# A nanobody against a DUF4160 domain: pairing side chains with a mixed helix-and-strand surface

The target is a DUF4160 domain-containing protein from Bacteroidaceae, and the binder is a nanobody, a single antibody domain that recognises its target mainly through three loops, CDR1, CDR2 and CDR3. The site poses a mixed chemical problem. Greasy and aromatic side chains from a strand, a loop and a helix lie close to lysines, glutamates and an asparagine on the same helix. A binder has to cover the first group without stranding the second, whose charged and polar groups lose water when they are buried and need partners in return.

Target sequence: MPTVLDLFGLKFIIFTADRQPPHCHVKSSNGAAKFIIKDKVECVESTLKPKEQKLAEYVLEENLENIREAWKRIHGEF

Starting nanobody: EVQLQASGGGFVQPGGSLRLSCAASGYPIEYLSMGWFRQAPGKEREFVSAIRVDRGGTTYYADSVKGRFTISRDNSKNTVYLQMNSLRAEDTATYYCAPADPRNWGPVEEFEDYWGQGTQVTVSS

Modelled complex:
């Protein structure tokens, strides 16, 4: 389904059924996390390992515009 | 398996040119800021150049190489390049490519395990 990015064993996902506020799911073989997407990212739930958490935050911050565009494409507006 | 393979180094006279290549495998570089770093024997690794992930591909250079080196990327080949012109003896080093942290222009620590051996550039009169 709409995997936005797939890097280093982390899948960054925006589901078509997701609703406001804009957010991105991150899944790995070890856990999952949910990040709210505003002018920066905010982690609201996570079972990722510490290294995975830091990588997820780095990738999200580096790709924030792309994630916002993906949310808008999937849901019609940000 | 993730790997970063730098190549294109060699022996060159001062004023000469070389083009380095960095092929990434195991992940697409288009989603990361990428950088070139170098280390001469007995010295700390230092920043050379970086190219941002953004659409414009904003580039950054250490003062010592600005105007002489050009970083670029080809996302379709998953490769970053460093064109080095007007080479000087002080450019002699092993050159490495790695994801770069645009806040401090260091390599991103979490990716340290994926760096290769680098490529040697020797500039000698």
């Amino acid at each position: 389904m709409p995997t936005v990015l797939d890097l280093f064993g982390l899948k960054f996902i925006i589901f078509t059924a997701d609703r406001q506020p804009p957010h991105c799911h991150v899944k790995s073989s070890n856990g999952a996390a949910k990040f709210i997407i505003k002018d920066k990212v905010e982690c609201v739930e996570s079972t990722l390992k510490p290294k995975e958490q830091k990588l997820a935050e780095y990738v999200l911050e580096e790709n924030l515009e792309n994630i916002r565009e993906a949310w808008k494409r999937i849901h019609g507006e940000f | 398996e993730v790997q970063l393979q730098a190549s294109g180094g060699g022996f060159v006279q001062p004023g000469g040119s070389l083009r380095l290549s960095c092929a990434a495998s195991g992940y697409p570089i288009e989603y990361l800021s990428m950088g070139w770093f170098r280390q001469a024997p007995g010295k700390e690794r230092e920043f050379v150049s970086a190219i941002r992930v953004d659409r414009g591909g904003t580039t950054y250079y250490a003062d010592s190489v600005k105007g002489r080196f050009t970083i670029s990327r080809d996302n379709s080949k998953n490769t970053v390049y460093l064109q080095m012109n007007s080479l000087r003896a002080e450019d002699t080093a092993t050159y490495y490519c790695a994801p770069a942290d645009p806040r401090n222009w260091g390599p991103v620590e979490e990716f340290e395990d994926y760096w290769g051996q680098g490529t040697q550039v020797t500039v000698s009169s």

Residues are numbered sequentially along each chain as shown. Nothing here has been tested at the bench: the structures are modelled, and each effect on binding is a model's prediction. On the target, L5, D6 and L7 lie in a strand, F8 in a loop, and K51 to N63 along a helix. The starting nanobody has no pose reliable enough for its contacts to be read. Each mutant below is built on the running best and compared with it.

## 1. P28W in CDR1

The first substitution, P28W, replaces a small, rigid proline in CDR1 with tryptophan, the largest aromatic side chain. What P28 touches is unknown, since the starting pose cannot be trusted.

The mutant ranks better than the starting design and becomes the running best. W28 now makes light contact with the target's L7. A broad nonpolar ring next to a leucine is a plausible source of the gain, although without a reliable earlier pose the comparison is incomplete.

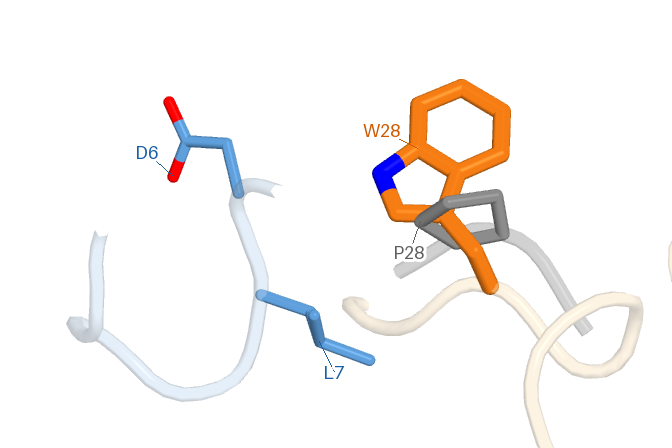
Close-up of P28W, with the old side chain in gray, the new one in orange and target residues D6 and L7 in blue. Each close-up shows one of several predicted models, with close polar atoms joined by dashes; the text counts only contacts that most of the models share.

## 2. D113G in CDR3

In the running best, D113 near the end of CDR3 forms a salt bridge with the target's K51. The substitution D113G removes the whole side chain, and its negative charge with it.

Predicted binding is weaker, so D113 is retained. The mutant gives no trustworthy pose, and the fate of K51 cannot be followed directly. The likely reason is the lost charge pairing, since glycine has nothing to offer a lysine.

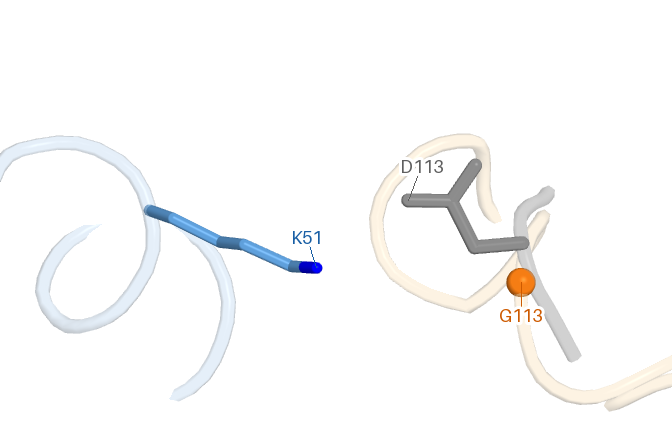
Close-up of D113G, with target residue K51.

## 3. D54N in CDR2 with F111L in CDR3

This mutant carries two substitutions. D54N exchanges an acid for its neutral amide at a CDR2 position with no lasting contact to the target. F111L exchanges an aromatic ring for a smaller, branched side chain in CDR3, where F111 lies against the target's F8, L55 and Y58.

The pair is expected to help, and both changes are carried forward. L111 still covers F8 and L55 but no longer reaches Y58, while N54 remains clear of the target. The contact list therefore shrinks as the ranking rises, and contacts alone do not explain the result. Leucine may simply suit the space better than the bulkier phenylalanine, but the two substitutions are not separated here.

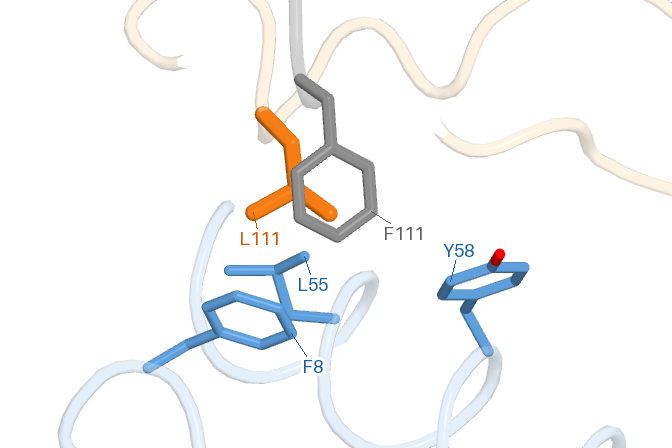
Close-up of F111L, with target residues F8, L55 and Y58.

## 4. L32N in CDR1 with L111Q in CDR3

Both substitutions replace leucine with a polar amide. In the running best, L32 in CDR1 rests against the target's F8 and Y58, and L111 in CDR3 against F8 and L55.

The predicted effect is strongly negative, and both leucines stay. No dependable pose remains from which to read new contacts. Both positions face largely nonpolar surface, where an amide would give up water for little return, and that mismatch probably underlies the fall. How much each position contributes is not resolved.

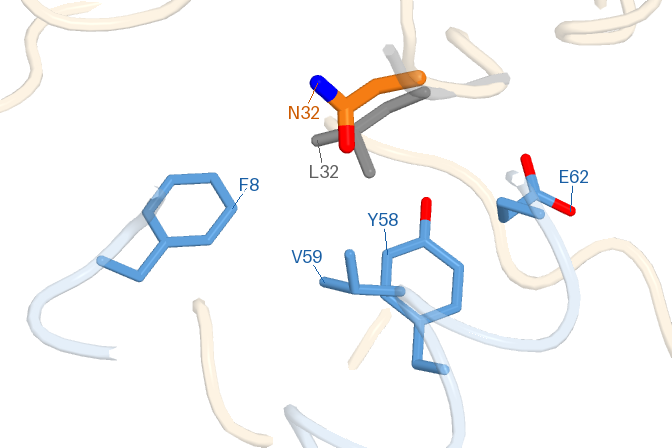
Close-up of L32N, laid onto the pose of the earlier design, with target residues F8, Y58, V59 and E62.

## 5. D101M and P102I in CDR3

Two neighbouring CDR3 residues change together. D101 makes only slight contact with the target's Y58, and P102 lies against E62. D101M replaces an acid with a long, flexible nonpolar chain, and P102I replaces a rigid ring with a branched one.

Predicted binding is far weaker, and the running best is unchanged. The mutant has no reliable pose. The contacts at stake are modest and do not account for so large a drop, nor can it be assigned to either residue.

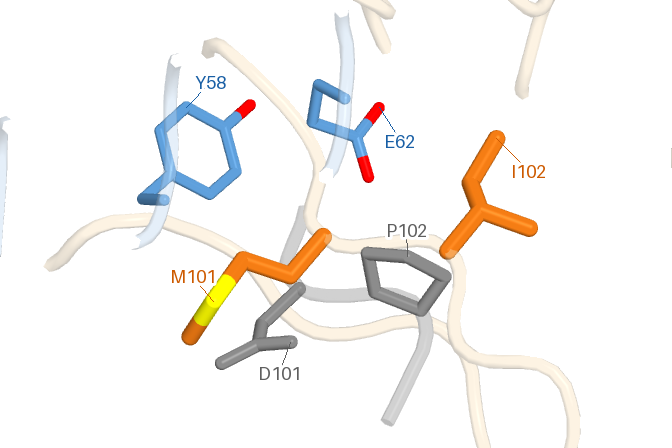
Close-up of D101M and P102I, with target residues Y58 and E62.

## 6. I29F in CDR1

I29 sits beside W28 in CDR1 but has no lasting contact with the target. I29F keeps the position nonpolar and makes it aromatic and larger.

This mutant ranks better and becomes the running best. F29 does not touch the target either, so the interface contacts leave the gain unexplained. An indirect effect, such as better support for the CDR1 loop, is possible but not shown.

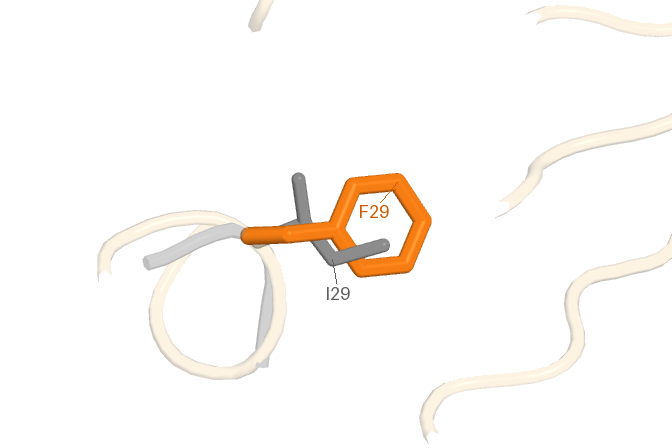
Close-up of I29F, where no target residue is close enough to be drawn.

## 7. Y31L in CDR1

Y31 is among the best-connected residues of CDR1. Its side chain lies against the target's L5, L7 and N63, and its backbone hydrogen-bonds to N63. Y31L keeps a nonpolar side chain but removes the aromatic ring and its hydroxyl.

The substitution is expected to hurt, and Y31 is kept. L31 retains the contact with L5 and the backbone hydrogen bond to N63, but its side chain no longer covers L7 or N63. The smaller leucine probably leaves part of this surface exposed.

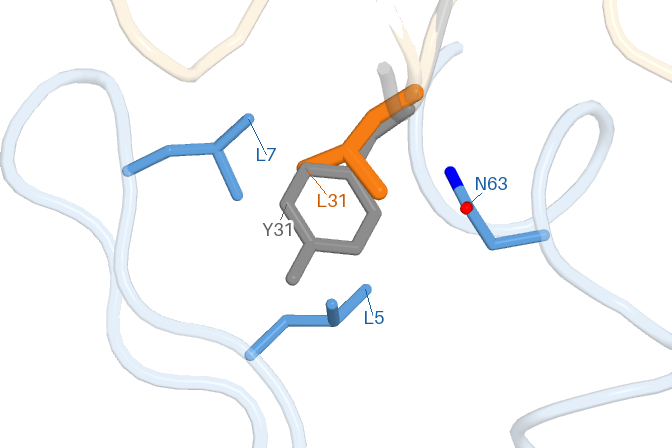
Close-up of Y31L, with target residues L5, L7 and N63.

## 8. L32F in CDR1 with P102Y in CDR3

L32 again lies against the target's F8 and Y58, and P102 against E62. L32F enlarges the first side chain, while P102Y puts a large aromatic ring with a hydroxyl in place of proline.

Predicted binding is essentially unchanged, and the running best stands. F32 keeps both of its neighbours and adds V59, whereas Y102 makes only a glancing contact with E62. Nearby, the backbone hydrogen bond of S33 moves from E62 to Y58. One inference is that the extra nonpolar contact is offset by looser engagement of E62.

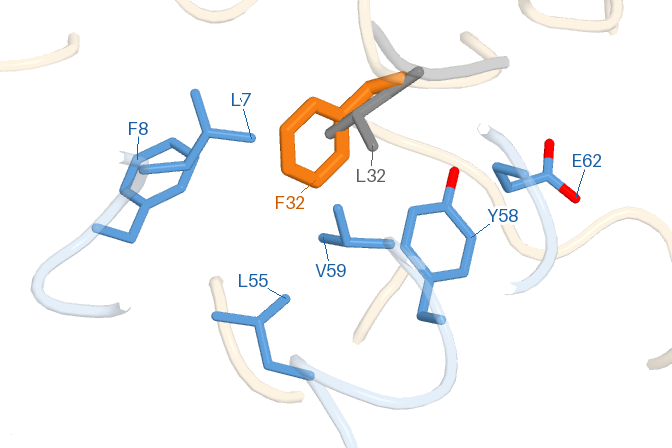
Close-up of L32F, with target residues L7, F8, L55, Y58, V59 and E62.

## 9. L32V and S33K in CDR1

L32V trims the side chain that rests on F8 and Y58. S33K replaces a small hydroxyl residue with a long, positively charged one. In the running best, S33 hydrogen-bonds to the target's E62 through both its backbone and its side chain.

The mutant ranks worse and is set aside. V32 still reaches F8 and Y58. K33 lies against E62 without hydrogen-bonding to it, and its backbone bonds to Y58 instead. In CDR3, P102 shifts from E62 to Y58, and E110 loses its backbone hydrogen bond to K51. The lost hydrogen bonds to E62 are a reasonable explanation, but the two substitutions cannot be judged separately.

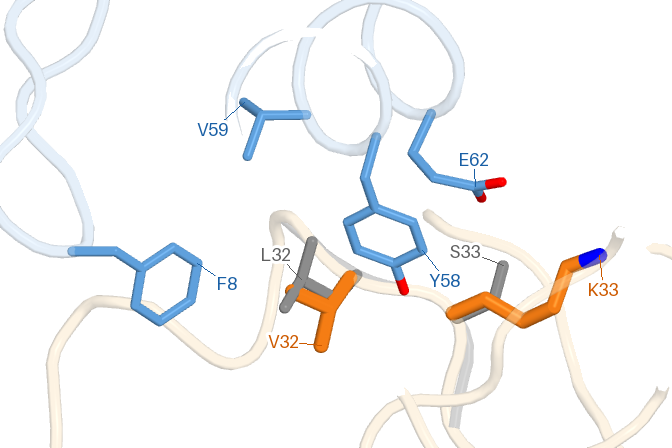
Close-up of L32V and S33K, with target residues F8, Y58, V59 and E62.

## 10. L111G and Y114M in CDR3

L111 covers the target's F8 and L55, and Y114, further along CDR3, also lies against F8. L111G removes the first side chain entirely, and Y114M replaces an aromatic ring with a flexible thioether chain.

Predicted binding is greatly reduced, so both original residues remain. No usable pose survives. Glycine cannot fill the space that L111 occupies over F8 and L55, which probably contributes, although the share due to Y114M is unknown.

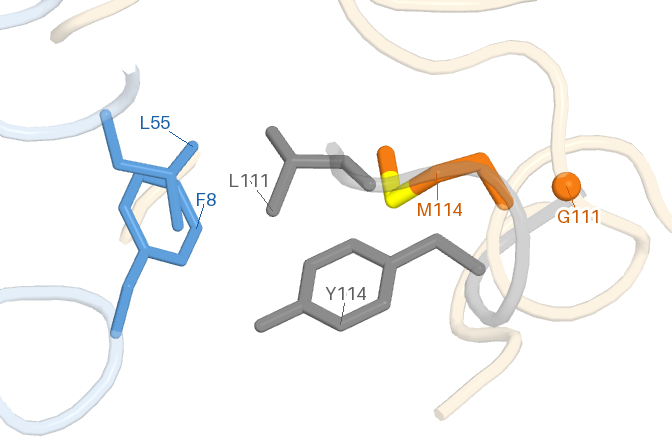
Close-up of L111G, laid onto the pose of the earlier design, with target residues F8 and L55.

## 11. Y31W in CDR1

Y31 returns to view, still against the target's L5, L7 and N63 and still bonded to N63 through its backbone. Y31W retains aromatic character but brings a larger, double-ring side chain without the tyrosine hydroxyl.

The predicted effect is negative, and tyrosine keeps its place. W31 preserves every listed contact, including the backbone hydrogen bond, so the contacts do not reveal the cause. Its greater bulk may fit less comfortably.

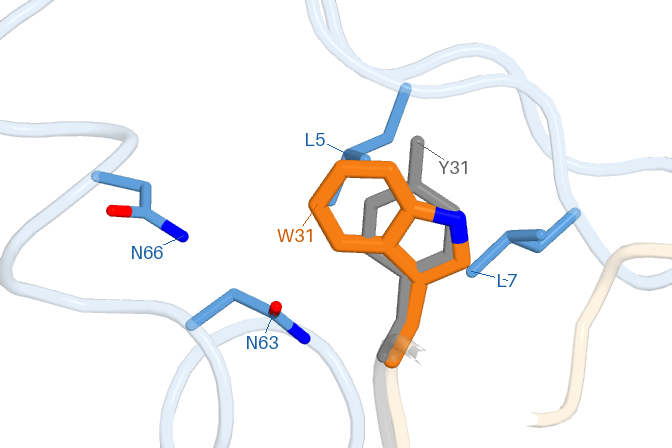
Close-up of Y31W, with target residues L5, L7, N63 and N66.

## 12. V53N in CDR2 with A100F in CDR3

V53 in CDR2 only grazes the target's E62, and V53N gives it a side chain able to hydrogen-bond. A100 in CDR3 bonds to Y58 through its backbone, and A100F adds a large aromatic ring there.

Predicted binding is improved, and both substitutions enter the running best. The side chain of N53 now hydrogen-bonds to the backbone of E62. F100 keeps the backbone bond to Y58, while P102 gives up its contact with E62. The new polar contact is a plausible contributor, but the pair was not split, and F100 may also matter.

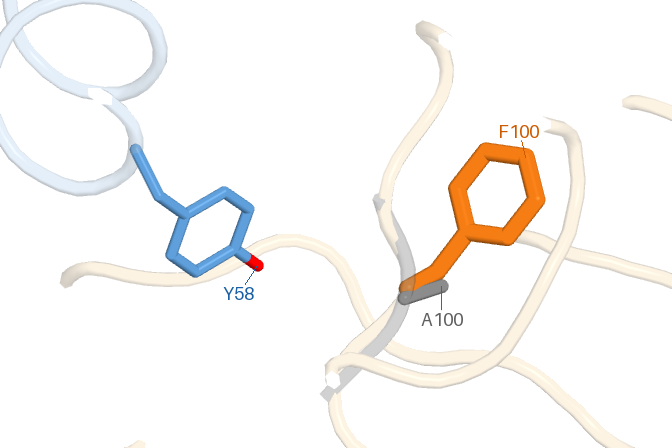
Close-up of A100F, with target residue Y58.

## 13. E30R in CDR1 with R55G in CDR2

E30R reverses a charge in CDR1, and R55G removes a long, positively charged side chain from CDR2. Neither E30 nor R55 has a lasting contact with the target.

The mutant ranks about level with the running best, which is left as it was. R30 and G55 are likewise free of the target. The absence of contacts before and after fits the flat result.

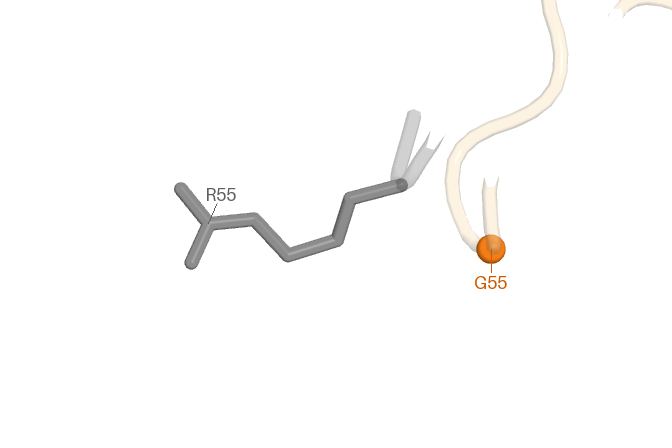
Close-up of R55G, where no target residue is close enough to be drawn.

## 14. N104Y in CDR3

N104 lies in CDR3 but makes no lasting contact with the target. N104Y replaces its short amide with a large aromatic side chain.

No meaningful change in predicted binding follows, and N104 stays. Y104 finds no steady partner on the target, so its added surface probably has nothing to cover.

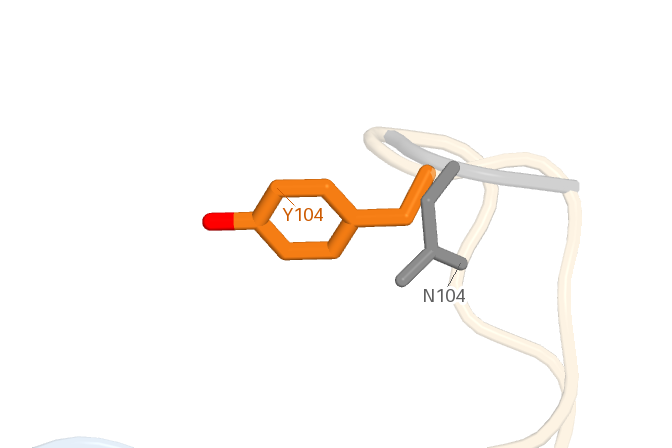
Close-up of N104Y, where no target residue is close enough to be drawn.

## 15. Y27F in CDR1

Y27, at the start of CDR1, makes slight contact with the target's D6 and L7. Y27F removes only the hydroxyl and leaves the aromatic ring.

Predicted binding is weaker, and Y27 is retained. F27 has no lasting contact with the target, and the backbone hydrogen bond from E110 to K51 is also lost. The missing hydroxyl may matter beside polar D6, though the evidence for this is thin.

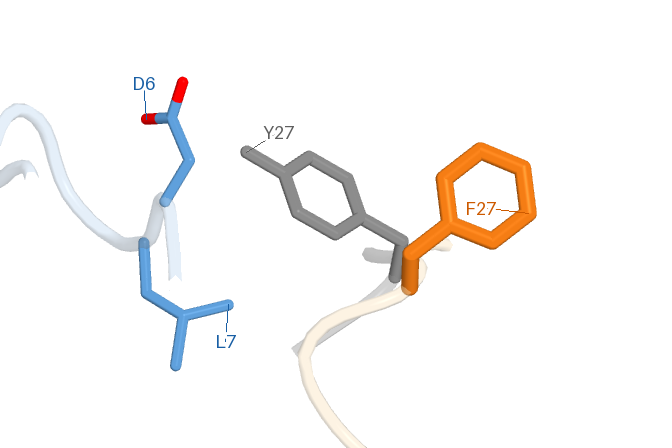
Close-up of Y27F, with target residues D6 and L7.

## 16. N53V in CDR2 with L111F in CDR3

The side chain of N53 hydrogen-bonds to the backbone of the target's E62, and L111 covers F8 and L55. N53V restores a nonpolar residue in CDR2, and L111F restores the larger aromatic ring in CDR3.

The combination ranks far worse, leaving N53 and L111 in place. V53 merely brushes E62. F111 touches F8 and L55 and gains Y58, so added contact does not rescue the design. Losing the polar contact at E62 may be part of the cause, but the pair does not show which substitution costs more.

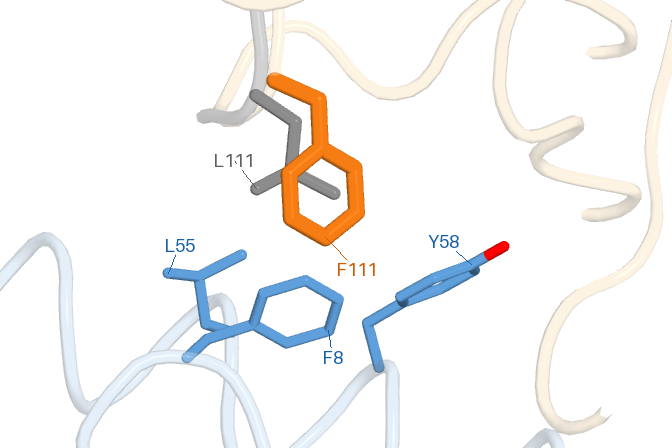
Close-up of L111F, with target residues F8, L55 and Y58.

## 17. D101N in CDR3

In the running best, D101 lies against the target's Y58. D101N keeps nearly the same size and shape but removes the negative charge.

Predicted binding is unchanged within the model's resolution, and D101 remains. N101 touches Y58 more lightly, R103 gains a salt bridge with the target's E61, and E110 loses its backbone hydrogen bond to K51. These gains and losses may roughly cancel. The result also suggests that the charge of D101 is not essential.

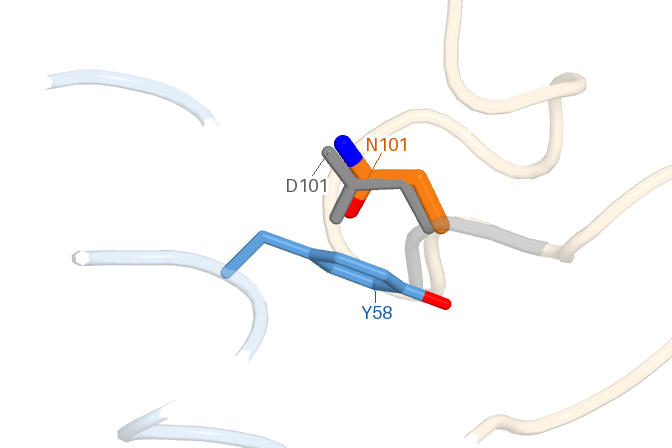
Close-up of D101N, with target residue Y58.

## The overall best design

The best design is the mutant with V53N and A100F, which also carries P28W, D54N, F111L and I29F from earlier steps. It ranks far better than the starting nanobody, and its modelled interface is confident.

Final nanobody: EVQLQASGGGFVQPGGSLRLSCAASGYWFEYLSMGWFRQAPGKEREFVSAIRNNRGGTTYYADSVKGRFTISRDNSKNTVYLQMNSLRAEDTATYYCAPFDPRNWGPVEELEDYWGQGTQVTVSS

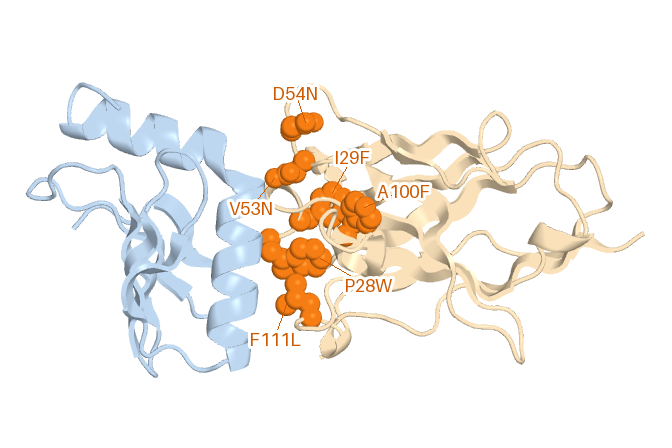
The whole final complex, with the target in pale blue, the binder in pale orange and the side chains that differ from the start as orange spheres.

## What this target wants from a binder

The predictions favor a nonpolar centre with polar contacts around it. In the final model, W28, L32, L111 and Y114 gather on the target's F8. L32 also covers Y58, and L111 also covers L55. Position 32 seems to need a nonpolar side chain: phenylalanine is tolerated in a paired change, while asparagine and valine appear only in pairs that rank worse. Leucine is the best choice seen at 111. Glutamine, glycine and phenylalanine there all belong to far weaker pairs, so polarity, emptiness and excess bulk are all suspect, though none is proven alone.

Position 31 favors tyrosine, which spans L5, L7 and N63. Here the evidence is cleaner, because leucine and tryptophan were each tried alone and both ranked worse. Y27 also merits keeping, since losing its hydroxyl alone is predicted to hurt.

Along the helix, E62 favors small hydrogen-bonding partners, S33 and N53, although both were tested only in pairs. The lysines call for acids. E110 forms a salt bridge with K54 and a backbone hydrogen bond to K51 in the final model, while the loss predicted for D113G supports keeping an acid at 113, even though D113 is not among the final contacts.

Y58 is met by L32, D101 and V108, and by the backbone of F100. At 101, asparagine serves about as well as aspartate, but the joint change of D101 and P102 to nonpolar residues is best avoided. Positions 30, 55 and 104 look permissive for the changes tried. I29F is a reminder that a residue with no target contact can still shift the prediction, and F111L that more contact is not always better.